# Designing an antibody Fv against diaminopimelate epimerase

The target is diaminopimelate epimerase from Bacillaceae, possibly a single domain of it.

Target sequence: MSEDYAFRFHIKDSYPIDKPETKEAVVFTKIKTKAGDILFEGDVRVHVTSIGIFPVVKDIASAVSNKSLRQLLTAEVKRYVRPHRNFL

Starting Fv, numbered sequentially along each chain: VH: EVKLVESGGGLVQPGGSLTLSCATSGFDFSRFHMYWVRQTPEKRLEWVAYIFTDDDDIYYSDAVKGRFTISRDNAKNTLFLQMSRLKSEDTAVYYCARRQPFFLLYWGQGTSVTVSS VL: DVVMTQTPLSLPVSLGDQASISCRSSQSLKGRSGRNHFHWYLQKPGQSPKLLIYKGTYRASGVPDRFSGSGSGTDFTLKISRVEAEDLGVYFCSQHVSHFLITFGGGTKLEIK

Structure prediction before any mutation:
Amino acid sequence: MSEDYAFRFHIKDSYPIDKPETKEAVVFTKIKTKAGDILFEGDVRVHVTSIGIFPVVKDIASAVSNKSLRQLLTAEVKRYVRPHRNFL
Amino acid sequence: EVKLVESGGGLVQPGGSLTLSCATSGFDFSRFHMYWVRQTPEKRLEWVAYIFTDDDDIYYSDAVKGRFTISRDNAKNTLFLQMSRLKSEDTAVYYCARRQPFFLLYWGQGTSVTVSS
Amino acid sequence: DVVMTQTPLSLPVSLGDQASISCRSSQSLKGRSGRNHFHWYLQKPGQSPKLLIYKGTYRASGVPDRFSGSGSGTDFTLKISRVEAEDLGVYFCSQHVSHFLITFGGGTKLEIK
Repeated sequence: MSEDYAFRFHIKDSYPIDKPETKEAVVFTKIKTKAGDILFEGDVRVHVTSIGIFPVVKDIASAVSNKSLRQLLTAEVKRYVRPHRNFL
Repeated sequence: EVKLVESGGGLVQPGGSLTLSCATSGFDFSRFHMYWVRQTPEKRLEWVAYIFTDDDDIYYSDAVKGRFTISRDNAKNTLFLQMSRLKSEDTAVYYCARRQPFFLLYWGQGTSVTVSS
Repeated sequence: DVVMTQTPLSLPVSLGDQASISCRSSQSLKGRSGRNHFHWYLQKPGQSPKLLIYKGTYRASGVPDRFSGSGSGTDFTLKISRVEAEDLGVYFCSQHVSHFLITFGGGTKLEIK
């Protein structure tokens, strides 16, 4: 299931937003099948706070319709953003 | 401690080939995009090649496209630059660098490549 | 293509002087939020480049407050209020307006008169 997809991420920009201690990261996201077909290529916004990393639900939902793939995308973009959080 | 160590530089004749390596430690190499940047004898910094966390998304400067190949071995925490059909204008110190989202925070010490007859 | 032009190419100073280094780009470096995709690096003699100022104005970790960055869009300035010996070297500006690719200015050498 998860090994059927490849995820590519790149943080393009970040800025504070009108929520306490919150930055919004704009993450270029490309999702490919094992065969190389592109399922999604676009931006996913991610909110980075002192207590956690929260991909924007609307952007996840717009990227893919499959519930399992949405959960995987959510986990994978958080995993990508986490080591960069202090440089946003 | 984040550490990047380039190797493989040397003197080579025009038209020759050379492979550079960058051994990394102190971080999860598989989670970071990587760069090769070179510094000419005139001290100009020029990007050479850029690779995402795996081998699927790769970019080359026009100066090296078709002649150089960037690759990575995430199991060995190593970045590579295969250089072929070398020209005198490829003479430079070659740095590997770890990409942060907006800048290159960690650079190696560099390895020198001289292309001369 | 984005062309980055640094001035001056060489800046001789005495210790304790103010120093000012300029970088201009052929295109605006402002991102979506109005923040600049522009940074400064310092390469001290015998060393690799190190990040100095990011997003045009923010000092990197360990950078003393005598360094300040200013400007927006196409015109950027780095100032050193009182030059110390450890500040000598070559200063590079950089940009990533296309997001994936980082390119550099031609450099400014800060050296003792």

All structures and binding outcomes here are computed predictions, with no measurements behind them.

## Variant 1

Is heavy Arg31Asp + Asp57Glu harmful or helpful? Helpful, the prediction suggests.

In CDR-H1, heavy Arg31 lies against target Arg79, another positive charge, whereas Asp31 only grazes target Tyr80 and His84. In CDR-H2, heavy Glu57 keeps the salt bridge to target Lys30 but loses the one to Arg8. Relief of charge repulsion is a plausible benefit, though neither substitution is tested alone. This variant becomes the parent, the best design so far, on which further substitutions are made.

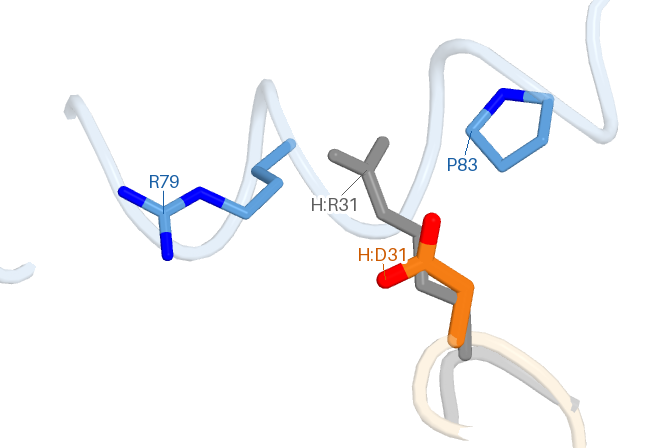
Heavy Arg31Asp is shown with target Arg79 and Pro83, with the old side chain gray, the new one orange and target residues blue. Throughout, dashed lines are the polar contacts of just the one model drawn; the text goes by what most predictions agree on, which may be fewer bonds.

## Variant 2

Does heavy Phe32Tyr + His33Glu with light His37Leu + His99Gln compromise binding relative to the parent? Yes, predicted binding suffers greatly.

Heavy Tyr32 still rests on target Pro83 and His84, while heavy Glu33 trades a hydrogen bond to the target's Phe9 backbone for bonds to His10 and Tyr80. The two light histidines lose their close fit against target His10, Lys12 and Asp13. That loosening may contribute, but no single culprit is isolated. The parent stays.

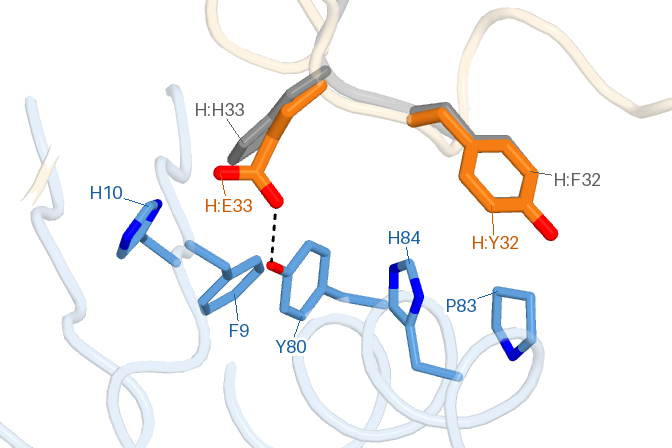
Heavy Phe32Tyr + His33Glu appears with target Phe9, His10, Tyr80, Pro83 and His84.

## Variant 3

Does heavy His33Glu with light Arg35Gln + His96Ser + His99Tyr bind the target more tightly than the parent? Yes, it is predicted to bind more tightly.

Heavy Glu33 gives up target Phe9 and His10 to hydrogen-bond with Tyr80, and heavy Phe52 settles against target Phe9 and Tyr80. Light Gln35 meets target Tyr15 instead of Pro16, light Tyr99 keeps packing against target His10, and light Ser96 makes no lasting contact. Heavy Glu33 also occurs in variant 2, so the accompanying substitutions seem to decide the difference. This becomes the parent.

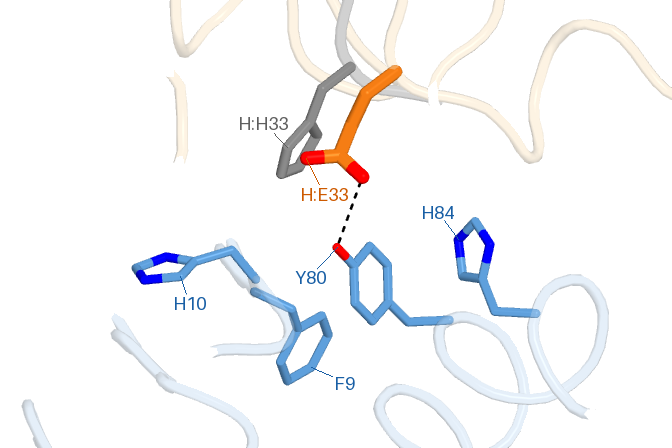
Heavy His33Glu appears with target Phe9, His10, Tyr80 and His84.

## Variant 4

Is heavy Phe32Tyr + Glu57Asp an upgrade over the parent? No, it is a predicted downgrade.

Heavy Tyr32 covers target Pro83 and His84 as phenylalanine does, and either acid at heavy 57 leans on target Arg8. These unchanged contacts do not explain the decline, although light Arg32 loses a salt bridge to target Asp43 elsewhere. Both substitutions are dropped.

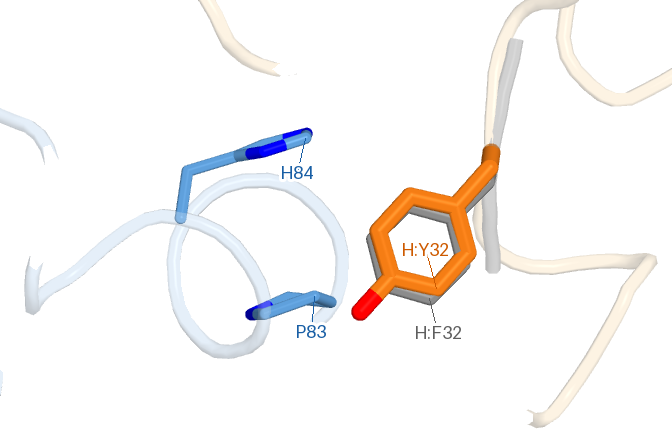
Heavy Phe32Tyr is shown with target Pro83 and His84.

## Variant 5

With heavy Asp54Gln + Asp56His + Gln100Trp and light Gln35Ser, does the binder become less sticky toward the target? Yes, far less sticky in the model.

Both CDR-H2 aspartates form salt bridges with target Arg8, and their replacements form none. In CDR-H3, heavy Trp100 still touches target Phe87 but lacks glutamine's hydrogen bond to the Pro83 backbone. Light Ser35 loses target Tyr15. The missing charge pairs probably account for part of the drop, and the parent stays.

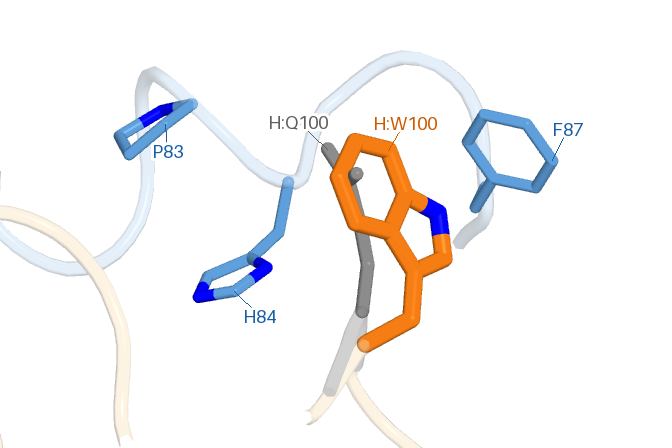
Heavy Gln100Trp appears with target Pro83, His84 and Phe87.

## Variant 6

How does heavy Phe52Tyr with light Lys30Gln + Gly31Thr + His37Leu compare with the parent? It is expected to outperform the parent.

Heavy Tyr52 stays against target Arg8 and Tyr80 and adds a hydrogen bond to the Phe9 backbone, presumably through its hydroxyl. In CDR-L1, light Thr31 hydrogen-bonds to target Asp13, which glycine hardly reaches, while the bond from light His37 to that aspartate disappears. Light position 30 has no steady contact either way. The new bonds may explain the gain, but credit cannot be divided. All four substitutions enter the new parent.

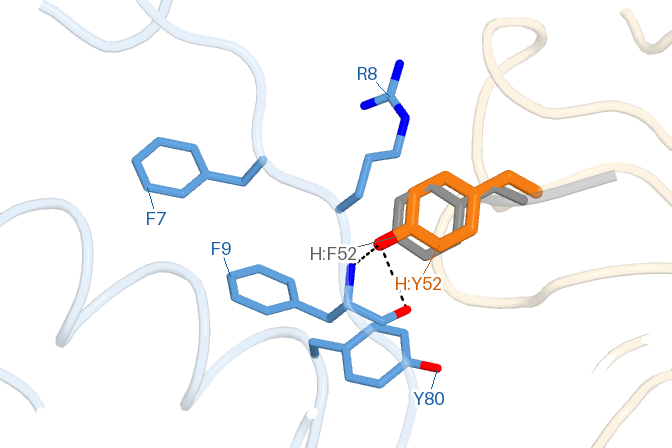
Heavy Phe52Tyr is shown with target Phe7, Arg8, Phe9 and Tyr80.

## Variant 7

Is heavy Asp56Ser + Phe102Thr with light Thr31Gly + Tyr99Phe harmful or helpful? Harmful, by prediction.

Heavy Ser56 offers target Arg8 only a hydrogen bond, and heavy Asp54 loses its salt bridge too. Light positions 31 and 33 both stop bonding to target Asp13. Heavy Thr102 merely brushes the target strand, while light Phe99 shifts from target His10 to Lys12 and Phe28. The weakened polar anchors are a likely cause. The parent is kept.

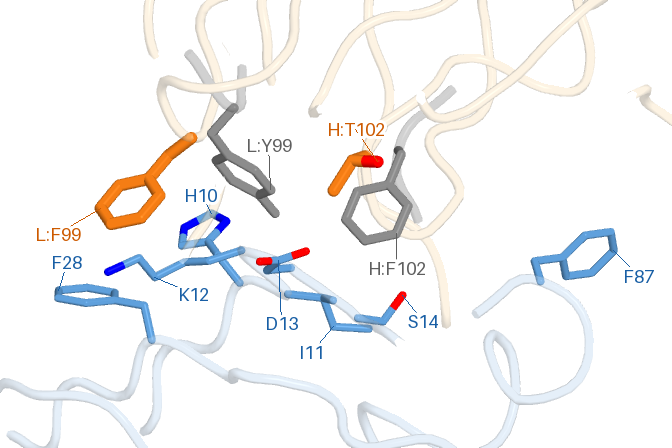
Heavy Phe102Thr and light Tyr99Phe appear with target His10 through Ser14, Phe28 and Phe87.

## Variant 8

Does heavy Phe103Met with light Ser33Asn + Tyr54Ser + Tyr99Pro compromise binding? Yes, modelled binding falls below the parent's.

Heavy Met103 loses phenylalanine's contact with target Phe87, and light Ser54, in the framework, loses a faint one. Light Pro99 scarcely reaches target His10, though light Asn33 still bonds to target Asp13. Heavy Gln100 also loses its hydrogen bonds to target Pro83 and His84, suggesting a looser hold around that helix and the following loop. Nothing is carried forward.

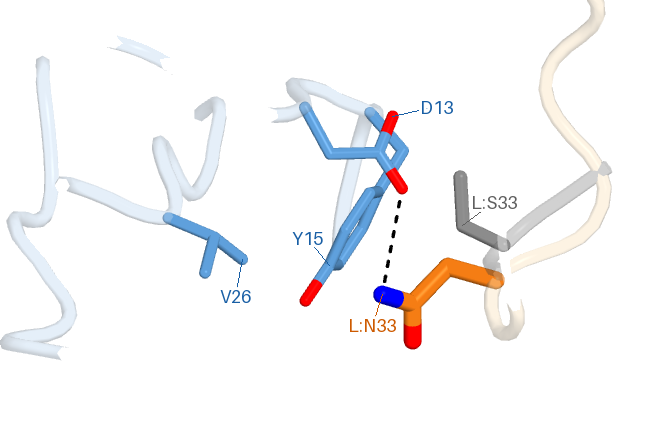
Light Ser33Asn is shown with target Asp13, Tyr15 and Val26.

## Variant 9

Does heavy Phe102His with light Ser33Asn bind more tightly than the parent? No, predicted binding is essentially unchanged.

Heavy His102 keeps target Ile11 but lets go of Asp13 and Ser14. Light Asn33 reproduces serine's hydrogen bonds to target Asp13 and its contact with Tyr15. The full reach of heavy Phe102 thus appears unnecessary. The parent stays.

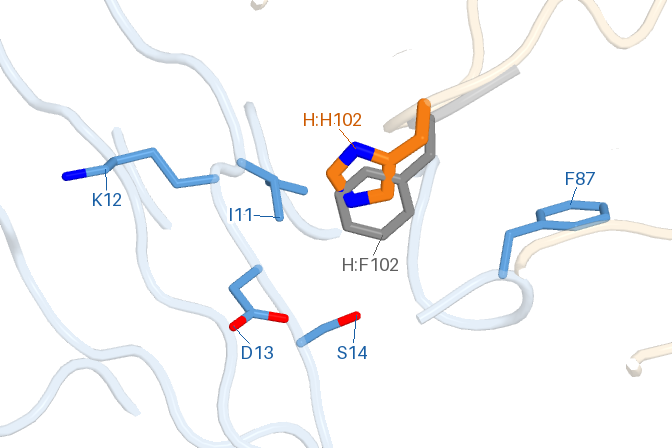
Heavy Phe102His appears with target Ile11 through Ser14 and Phe87.

## Variant 10

Is heavy Gln100Leu with light Tyr99Asn an upgrade for binding? No, it is computed to be a downgrade.

Heavy Leu100 still lies against target Phe87, but its hydrocarbon side chain cannot replace glutamine's hydrogen bonds to target His84 and the Pro83 backbone. Light Asn99 retains contact with target His10 and adds a bond through its own backbone. Losing the heavy-chain amide therefore seems the likelier cause, though it is not isolated. The parent is retained.

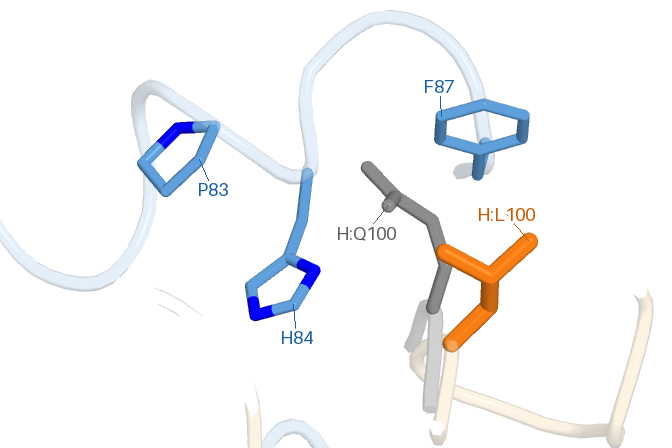
Heavy Gln100Leu is shown with target Pro83, His84 and Phe87.

## Variant 11

Does heavy Tyr52Phe + Phe102Ala with light Arg32His + Ser33His make the binder less sticky? No, it is predicted to be about equally sticky.

Heavy Phe52 loses the hydrogen bond to target Phe9, and heavy Ala102 has no lasting contact. Light His32, like arginine, only skims target Asp13, while light His33 keeps the bonds to that aspartate and adds one to target Tyr15. Either gains offset losses or the lost contacts matter little. The parent stays.

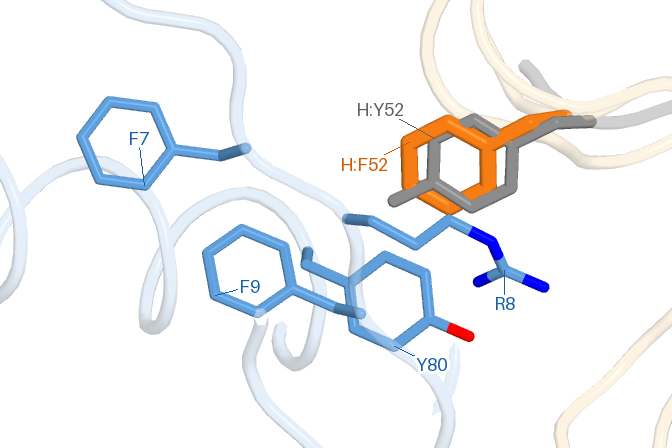
Heavy Tyr52Phe appears with target Phe7, Arg8, Phe9 and Tyr80.

## Variant 12

How does heavy Phe102Tyr + Phe103Trp affect the binder? It roughly matches the parent in predicted binding.

Heavy Tyr102 adds hydrogen bonds to target Ser14 and the Asp13 backbone, and heavy Trp103 preserves aromatic contact with target Phe87. Meanwhile, light Lys55 trades its bond to the target's Ser14 backbone for one to Leu88. New hydrogen bonds may only repay the cost of displacing water. Neither substitution is kept.

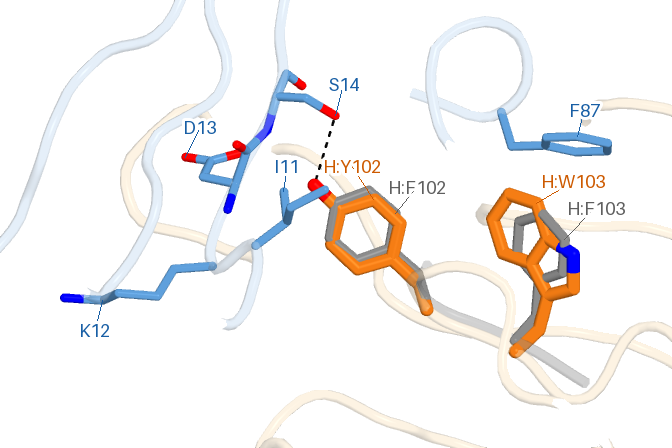
Heavy Phe102Tyr + Phe103Trp is shown with target Ile11 through Ser14 and Phe87.

## Variant 13

Is heavy Asp31Leu + Glu33Asp harmful or helpful? Harmful, according to the model.

Heavy Leu31 rests on target Arg79 instead of Pro83. Heavy Asp33, one methylene shorter than glutamate, loses the hydrogen bond to target Tyr80, and heavy Tyr52 leaves that ring too. Side-chain reach probably matters here, although the leucine may share the blame. The parent is unchanged.

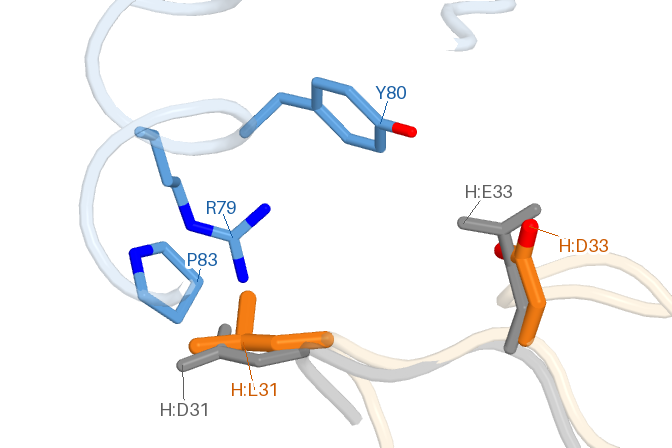
Heavy Asp31Leu + Glu33Asp appears with target Arg79, Tyr80 and Pro83.

## Variant 14

Does heavy Phe32Val with light Lys55Phe compromise binding relative to the parent? Yes, it is predicted to do so.

Heavy Val32 touches target Pro83 but no longer His84. In CDR-L2, light Phe55 exchanges lysine's hydrogen bonds to target Ser14 for contact with Leu88. Both heavy-chain salt bridges to target Arg8 also vanish, so the damage may extend beyond the substituted sites. The parent stays.

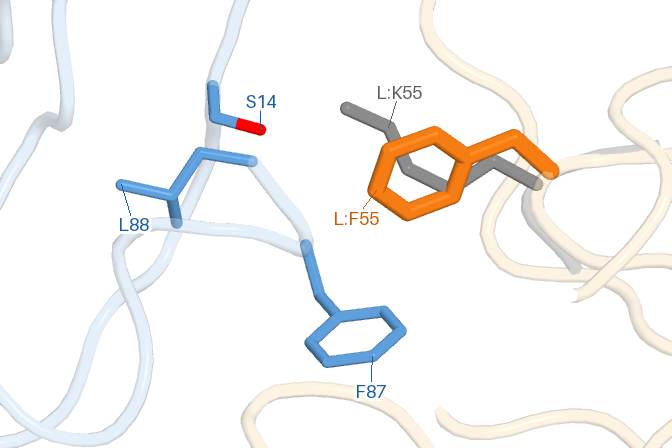
Light Lys55Phe is shown with target Ser14, Phe87 and Leu88.

## Variant 15

Does heavy Pro101Ala with light Tyr99Gln bind more tightly than the parent? No, computed binding is about the same.

Heavy Ala101 loses target Ile11 and Leu88 but keeps His84 and Phe87. Its backbone, which unlike proline's has an NH group, now hydrogen-bonds to target His84, perhaps compensating. Light Gln99 sits against target His10 as tyrosine does. The parent is kept.

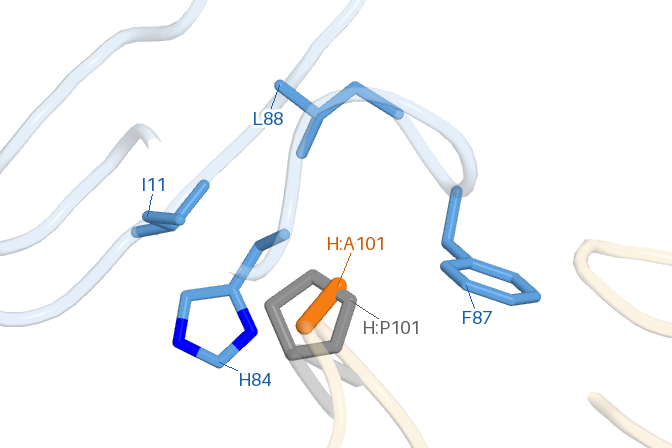
Heavy Pro101Ala appears with target Ile11, His84, Phe87 and Leu88.

## Variant 16

Is heavy Phe32Leu + Asp54Gly + Arg99Thr with light Ser33Ala an upgrade? No, the prediction is a downgrade.

Heavy Leu32 loses target His84, heavy Gly54 forfeits a salt bridge to target Arg8, and light Ala33 bonds to target Asp13 only through its backbone. Heavy position 99 hardly meets the target either way. Several modest losses may add up, and the parent stays.

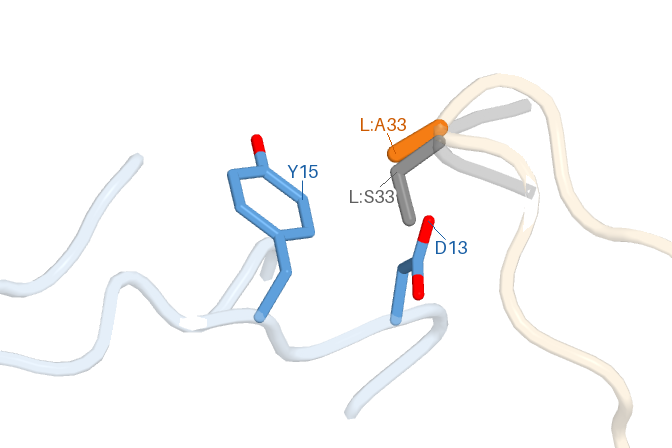
Light Ser33Ala is shown with target Asp13 and Tyr15.

## The resulting design

Variant 6 is the overall best, with a confidently modelled interface and far better predicted binding than the start. It carries heavy Arg31Asp + His33Glu + Phe52Tyr + Asp57Glu and light Lys30Gln + Gly31Thr + Arg35Gln + His37Leu + His96Ser + His99Tyr.

Its sequence: VH: EVKLVESGGGLVQPGGSLTLSCATSGFDFSDFEMYWVRQTPEKRLEWVAYIYTDDDEIYYSDAVKGRFTISRDNAKNTLFLQMSRLKSEDTAVYYCARRQPFFLLYWGQGTSVTVSS VL: DVVMTQTPLSLPVSLGDQASISCRSSQSLQTRSGQNLFHWYLQKPGQSPKLLIYKGTYRASGVPDRFSGSGSGTDFTLKISRVEAEDLGVYFCSQSVSYFLITFGGGTKLEIK

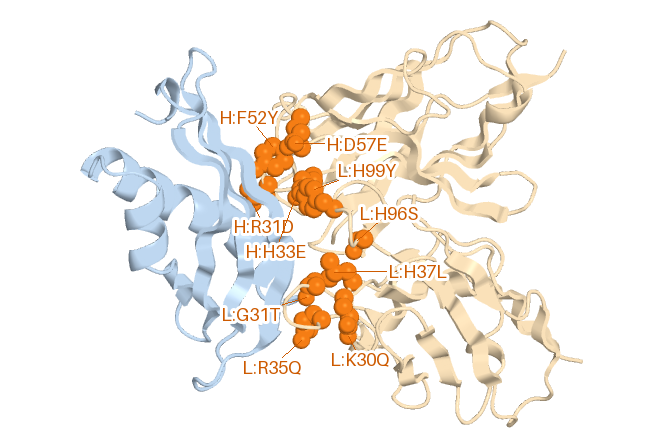
The whole complex shows the target in pale blue and the binder in pale orange, with side chains that differ from the start as orange spheres.

## What this target wants

Every variant combines substitutions, so preferences at single positions are inferences.

Along the target strand, the predictions favor charged and polar partners: aspartates at heavy 54 and 56 for target Arg8, hydrogen-bond donors at light 31 and 33 for target Asp13, and lysine at light 55 for target Ser14.

At the target helix and following loop, they favor phenylalanine at heavy 32 against target Pro83 and His84, with a glutamine amide at heavy 100 bonding to the same pair. They also favor glutamate's reach at heavy 33 for target Tyr80, and an aromatic ring at heavy 103 for target Phe87.

Other sites look more forgiving. In the combinations tried, heavy 52 accepts tyrosine or phenylalanine, heavy 101 alanine, heavy 102 histidine, tyrosine or alanine, and light 99 glutamine.

The predictions argue against a positive charge at heavy 31 beside target Arg79, against removing the acids facing target Arg8, and against shortening or making nonpolar the side chains whose hydrogen bonds hold the target helix.